# Tuning a nanobody against an arginine-rich helix

The target is the UPF0102 protein KDK70_00660 from unclassified Myxococcales, or possibly one domain of it.

Target sequence: MERIVAEHLAAHGLEIVARNYASAGAEVDLVARASAVAGAPTYVFIEVRSRSSAEHGDPAETVDRRKQRRIIRAATAWLVEHDLWERVEIRFDVVTVTGDEPPRWIPGAFEA

Starting nanobody: EVQLVESGGGLVQAGGSLRLSCVASGINIFEGNHAWYRQPPGNERDWVATIEVFDTDYADSVKGRFTVSRDNAKNTLYLQMNSLEPEDTATYYCWDERPTIWGQGTLVTVSS

Folding the sequences together gives this model.
């Protein structure tokens, strides 16, 4: 699942720089870099979700606040580990895969 | 210059309690995120608990039995471990996010 999403994002100009990064009890599925024409690149932290028609009635694109906090924790740890904390722009995206449909990509799905 | 020193490990009978301490120097333990990990004999290091400025989080296997806390005056992170089980036997490590560093570990052995 994540491999398909990584290929999709790469085809749209994002460079995947980490997969399944975990720290301090939190995990982010993909970390990508979007090159800027000028200035520092933007780092994108991606949550990959799968959905089926049999799931509960929650919107597929919505990540609950507790999960958001864990993703932000993992992203913070990754940035610190790579000496990027407070030195780059960041964004949090969600990609939803439903059955055999193409991935649905939601840039900026939530904020820190 | 930055250092984390764990203590409080030892041998305890199942059902017992221990409190681990992690004394920090060169950083302020009250800032940023900190965590406890453990490494069972012959296994990988596993996440146990995280403390953030306004929140705490626990691995499912320890939730309800372990409590992480901080004492600003002593620059010390604590792990209170209750209702210990033989499966809790491990070397326990303190972790700091910024800078990313580990303590040397303190061994906890839980006998049945």
């Amino acid at each position: 699942m994540e491999r398909i999403v990584a290929e999709h994002l790469a085809a749209h100009g994002l460079e995947i720089v980490a997969r399944n990064y975990a720290s301090a009890g939190a995990e982010v599925d993909l970390v990508a870099r979007a090159s800027a024409v000028a200035g520092a690149p933007t780092y994108v932290f991606i949550e990959v979700r799968s959905r089926s028609s049999a799931e509960h009635g929650d919107p597929a694109e919505t990540v609950d606040r507790r999960k958001q906090r864990r993703i932000i924790r993992a992203a913070t740890a990754w940035l610190v580990e790579h000496d990027l904390w407070e030195r780059v722009e960041i964004r949090f995206d969600v990609v939803t895969v439903t059955g055999d449909e193409p991935p649905r990509w939601i840039p900026g799905a939530f904020e820190a | 210059e930055v250092q984390l020193v764990e203590s409080g490990g030892g041998l305890v009978q199942a059902g017992g309690s221990l409190r681990l301490s992690c004394v920090a120097s060169g950083i302020n333990i009250f800032e940023g995120n900190h965590a406890w990990y453990r490494q069972p004999p012959g296994n990988e290091r596993d996440w146990v608990a995280t403390i953030e400025v306004f929140d705490t989080d626990y691995a499912d296997s320890v939730k309800g039995r372990f409590t992480v806390s901080r004492d600003n005056a002593k620059n010390t992170l604590y792990l209170q471990m209750n209702s210990l089980e033989p499966e809790d036997t491990a070397t326990y490590y303190c972790w700091d996010e910024r800078p990313t560093i580990w303590g040397q570990g303190t061994l906890v052995t839980v006998s049945s």

Numbering is sequential along each chain. The target's site has a helical face carrying R66, R69, R70, R73, T76, A77 and V80, along with strand residue S23 and loop residues A24, G25 and W85. Every structure and binding effect here is computed, not measured. Each mutant carries one nanobody substitution and is compared with the current lead, the best design so far.

## 1. R98L

In CDR3, R98 rests against the target's V80 and W85. Does leucine suit these nonpolar neighbours?

Prediction: Affinity is far lower, and no reliable pose emerges. Arginine's reach, or its ability to lie against an aromatic ring, may matter.

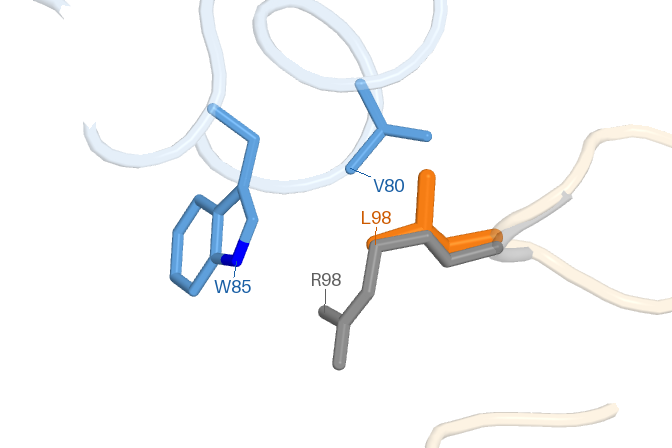
R98L overlaid on the lead's pose near V80 and W85, with the old side chain gray, the new one orange and target residues blue. Dashes in these pictures mark polar contacts in a single prediction; the discussion ignores those that don't recur across predictions.

## 2. N33R

N33 in CDR1 only grazes the target's R73. What does a long, positive side chain do here?

Prediction: The modelled interaction gets weaker, and the pose is uncertain. Crowding or repulsion from R73 is plausible.

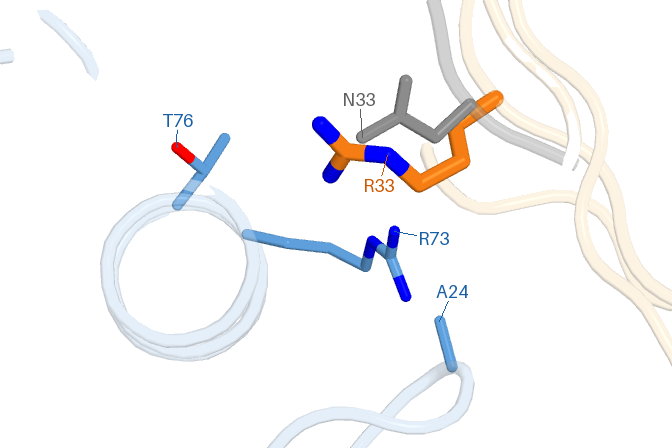
N33R with target residues A24, R73 and T76.

## 3. E52K

E52 in CDR2 forms a salt bridge with the target's R73. What if its charge is reversed?

Prediction: The mutant is much less likely to bind, by the model, and has no dependable pose. Lysine presumably turns attraction into repulsion.

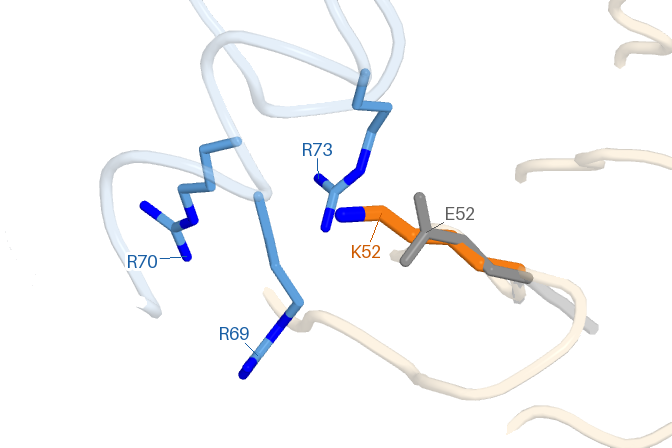
E52K overlaid on the lead's pose near R69, R70 and R73.

## 4. E52V

Can neutral valine replace E52 and its salt bridge to the target's R73?

Prediction: Affinity is lower, with the pose unresolved. The loss is milder than with lysine, which fits forfeiting an attraction without adding a repulsion.

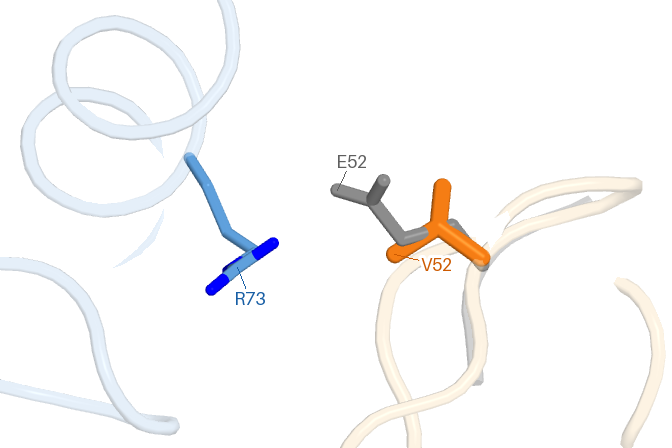
E52V beside the target's R73.

## 5. T50D

T50 in CDR2 hydrogen-bonds to the target's A24 backbone and leans on R73. How does an acid fare there?

Prediction: The modelled interaction weakens, and the placement is unreliable. Aspartate has no hydroxyl to donate a hydrogen bond, which may outweigh any attraction to R73.

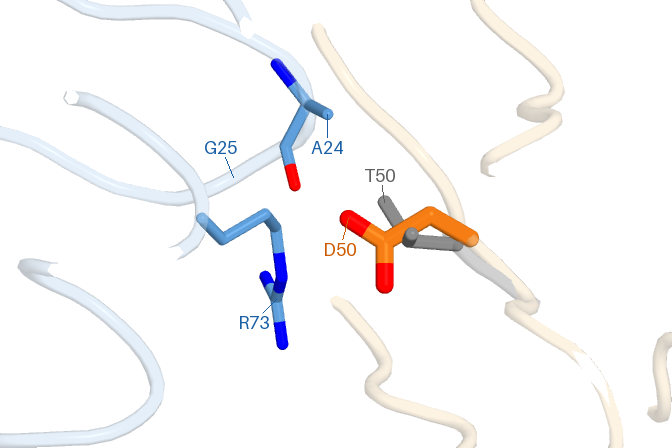
T50D overlaid on the lead's pose near A24, G25 and R73.

## 6. R98K

Lysine preserves the charge of R98. Can it take over against the target's V80 and W85?

Prediction: Affinity falls, though less than with leucine, and the pose is doubtful. Length and charge seem to compensate only partly for losing the flat guanidinium group.

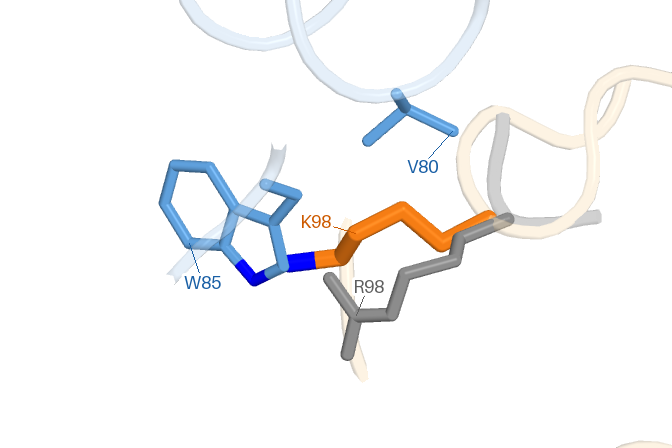
R98K with target residues V80 and W85.

## 7. N33S

N33 makes only glancing contact with the target's R73. What happens with a smaller polar residue?

Prediction: Affinity is higher, and this mutant becomes the current lead. S33 still just brushes R73, so its own contacts do not explain the gain. Elsewhere, the nanobody's D57 adds a salt bridge to R66 while losing its packing on R73, and E97 reaches T76. Serine may let the loops settle differently.

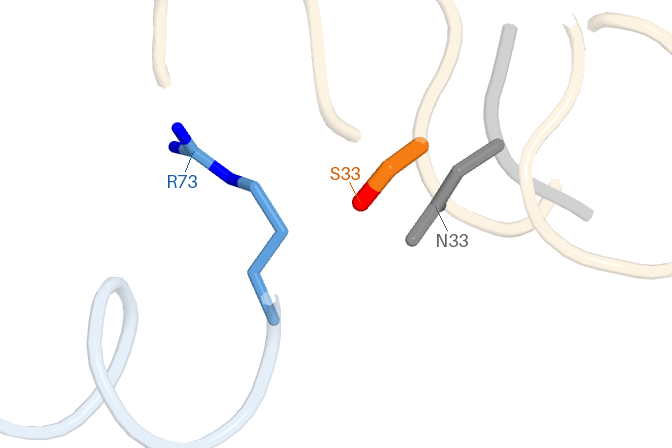
N33S beside the target's R73.

## 8. D57E

D57 in CDR2 now forms salt bridges with the target's R66, R70 and R73. Is a longer acid equivalent?

Prediction: The modelled interaction gets much weaker, with no trustworthy pose. The charge is unchanged, so the carboxylate's exact position probably matters.

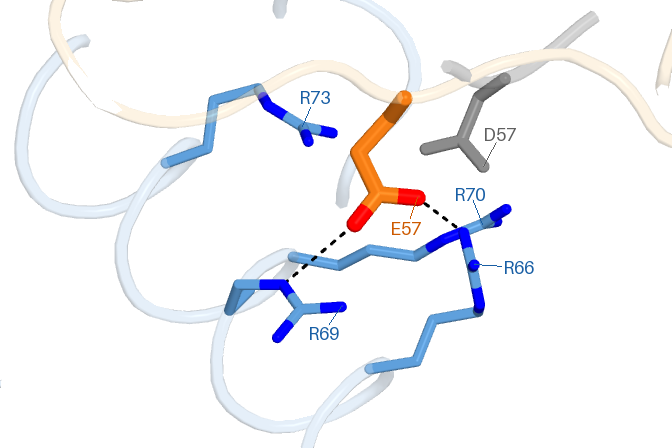
D57E with target residues R66, R69, R70 and R73.

## 9. D57L

Leucine branches like aspartate but is nonpolar. Can it replace D57 among the target's R66, R70 and R73?

Prediction: Binding is far less likely, by the model, and the pose is unsettled. Leucine presumably leaves these arginines without a polar partner.

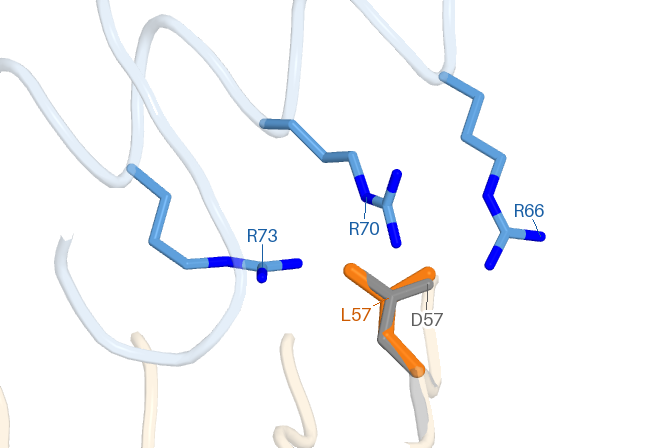
D57L overlaid on the lead's pose near R66, R70 and R73.

## 10. W95M

W95 in CDR3 lies against the target's A24. Can flexible methionine do that job?

Prediction: Affinity drops sharply, and no reliable pose is found. The broad, rigid ring may both cover A24 and support the nanobody's own binding surface.

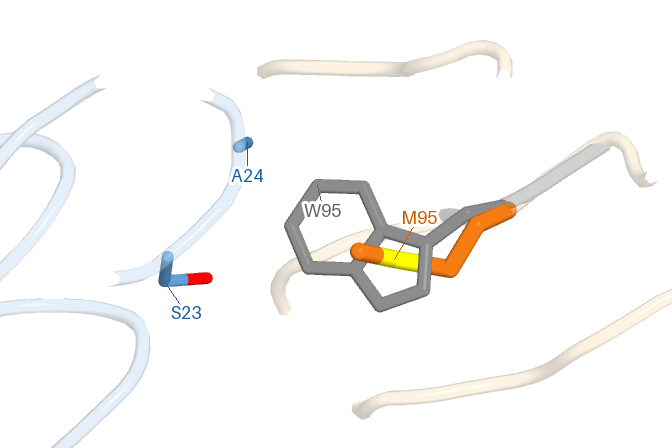
W95M overlaid on the lead's pose near S23 and A24.

## 11. E97V

E97 in CDR3 touches the target's R73, T76 and A77 without forming a salt bridge. How does valine compare?

Prediction: The modelled interaction gets stronger, and E97V joins N33S in the current lead. V97 keeps the T76 and A77 contacts but loses R73, while the nanobody's F54 now packs against R69 and D55 against R66. The methyl groups of T76 and A77 probably favor a nonpolar neighbour.

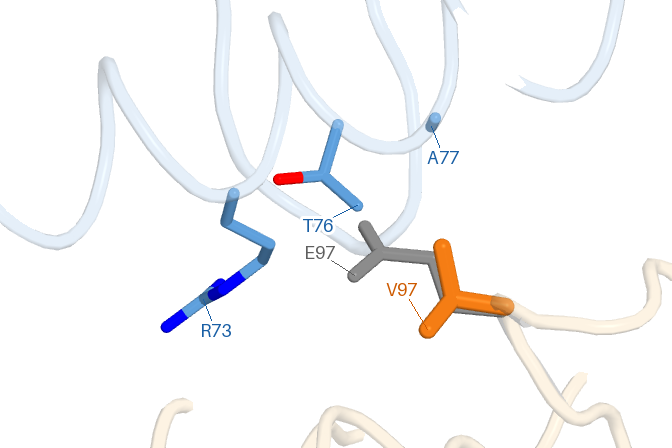
E97V with target residues R73, T76 and A77.

## 12. D57L

With V97 in place, D57 still bridges the target's R66, R70 and R73. Does leucine behave differently in this background?

Prediction: Affinity is again far lower, and the pose uncertain. The change in CDR3 apparently cannot make up for losing these salt bridges.

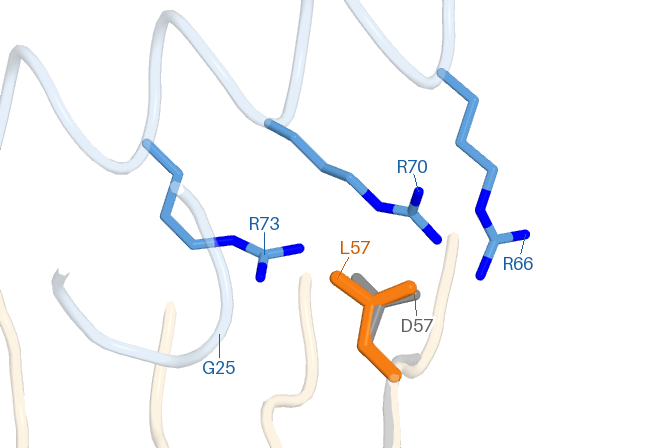
D57L overlaid on the lead's pose near G25, R66, R70 and R73.

## 13. V97I

V97 sits against the target's T76 and A77. What does one more carbon do?

Prediction: The mutant is more likely to bind, by the model, and becomes the current lead. I97 keeps both contacts and also reaches R73, suggesting that it fills the space more completely.

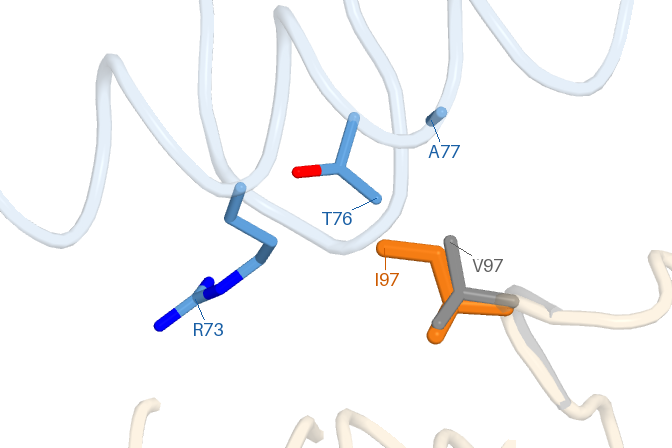
V97I with target residues R73, T76 and A77.

## 14. D57T

Can threonine's hydroxyl substitute for the salt bridges from D57 to the target's R66, R70 and R73?

Prediction: The modelled interaction is much weaker. T57 hydrogen-bonds only to R73. The nanobody's D55 trades its R69 salt bridge for one with R73 and stops packing on R66, while T56 loses its backbone hydrogen bond to R66. D57 seems to position its neighbours as well.

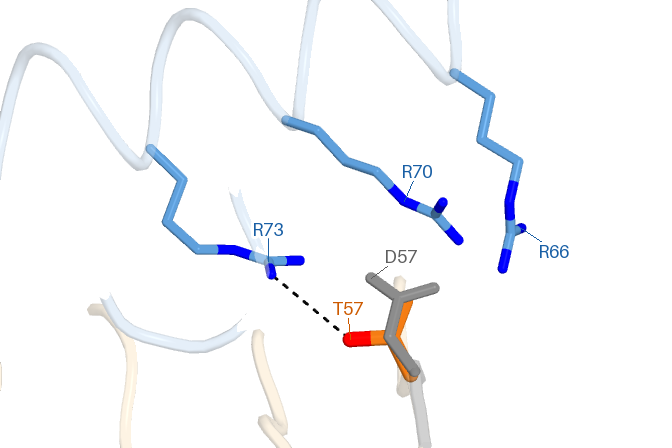
D57T with target residues R66, R70 and R73.

## 15. D57M

D57 pairs by charge with the target's R66, R70 and R73. Could methionine lie along their carbon chains instead?

Prediction: Affinity is far lower. M57 does pack against G25 and R70, while the nanobody's D55 switches its salt bridge from R69 to R70 and stops packing on R66. Nonpolar contact appears a poor exchange for charge pairing here.

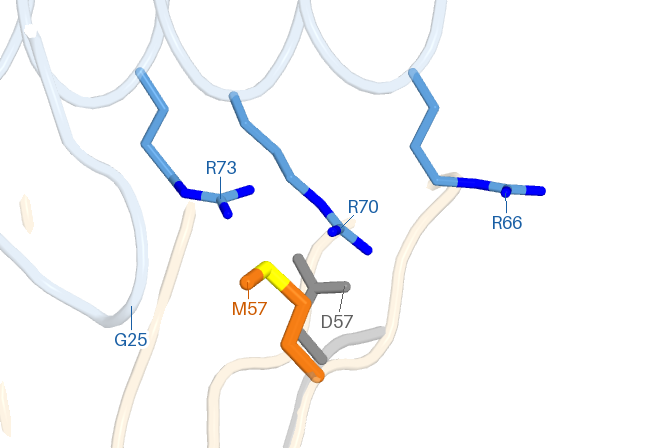
D57M with target residues G25, R66, R70 and R73.

## 16. T50I

T50 hydrogen-bonds to the target's A24 backbone and packs against A24 and R73. Is isoleucine, also beta-branched, a match?

Prediction: Binding becomes much less likely, by the model. I50 touches R73 but loses A24. The nanobody also loses E52's packing on R73, D55's packing on R66 and T56's backbone bond to R66. As with aspartate, the missing hydroxyl is a likely cause, and extra bulk may displace CDR2.

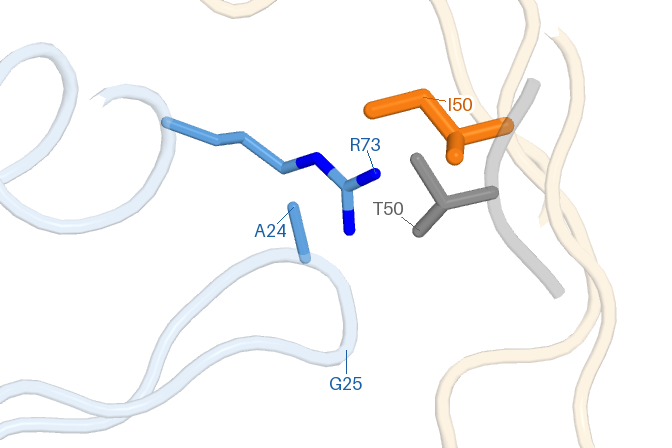
T50I with target residues A24, G25 and R73.

## 17. T56I

T56 in CDR2 hydrogen-bonds through its backbone to the target's R66. What does isoleucine change?

Prediction: Affinity is about the same, and the current lead keeps T56. I56 makes the same backbone bond, which probably explains why the side chain matters little.

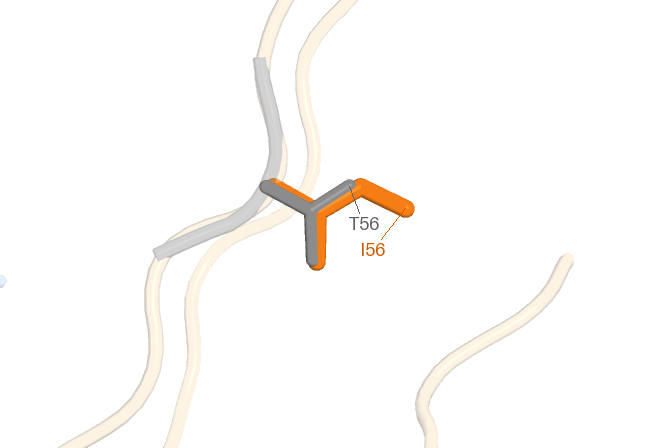
Close-up of T56I, with no target residue near enough to be drawn.

## 18. D57N

Asparagine has aspartate's shape without its charge. Can it stand in for D57 against the target's R66, R70 and R73?

Prediction: The modelled interaction gets weaker, though less so than with the other substitutions here. N57 hydrogen-bonds to R73 and the G25 backbone and packs against R70. The nanobody's D55 shifts its salt bridging from R69 to R70 and R73 and stops packing on R66, while T56 loses its R66 bond. Similar shape and polarity seem to preserve part of aspartate's role.

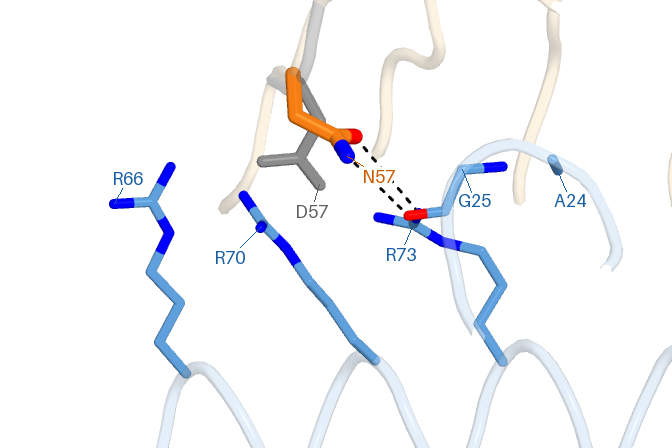
D57N with target residues A24, G25, R66, R70 and R73.

## 19. I97A

I97 packs against the target's R73, T76 and A77. Is a lone methyl group enough?

Prediction: Affinity is lower, so I97 stays. A97 loses those contacts and merely skims V80, suggesting that this position needs bulk as well as nonpolar character.

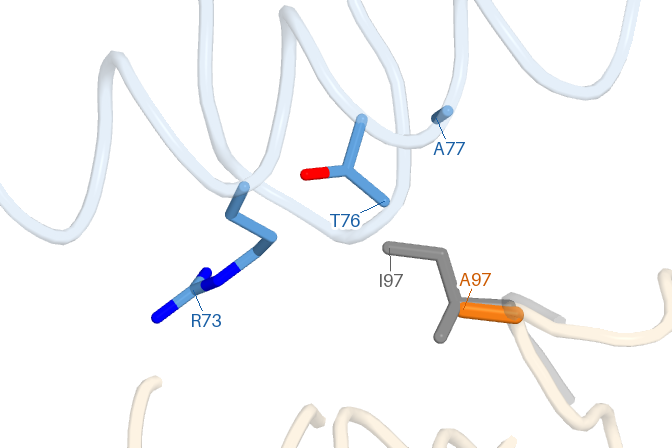
I97A with target residues R73, T76 and A77.

## What the target wants

The best design is N33S+E97I, from mutant 13. Its predicted affinity is far higher than the starting nanobody's, and its interface is modelled with confidence.

Final sequence: EVQLVESGGGLVQAGGSLRLSCVASGINIFEGSHAWYRQPPGNERDWVATIEVFDTDYADSVKGRFTVSRDNAKNTLYLQMNSLEPEDTATYYCWDIRPTIWGQGTLVTVSS

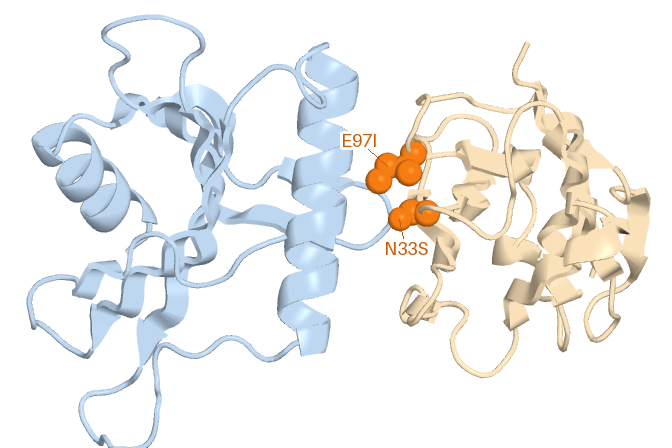
The final complex, with the target pale blue, the nanobody pale orange and side chains that differ from the start as orange spheres.

The predictions favor precisely placed acids in CDR2 facing the target's arginines. Position 57 calls for aspartate, which bridges R66, R70 and R73, and E52 also pairs with R73. D55 bridges R66 and R69, though it is not varied here.

At the target's A24, the predictions favor the nanobody's small, hydrogen-bonding T50 and broad W95, with the untested framework residues Y37 and W47 also in contact. Further along the site, they favor nonpolar bulk at position 97, where isoleucine covers R73, T76 and A77, and arginine at 98 against V80 and W85. Small serine is preferred at 33, while 56 binds through its backbone and tolerates isoleucine.

By the model, the things to avoid are positive charge at 33 or 52, neutralizing E52, lengthening or neutralizing D57, removing the T50 hydroxyl, shrinking W95 or I97, and replacing R98, even with lysine.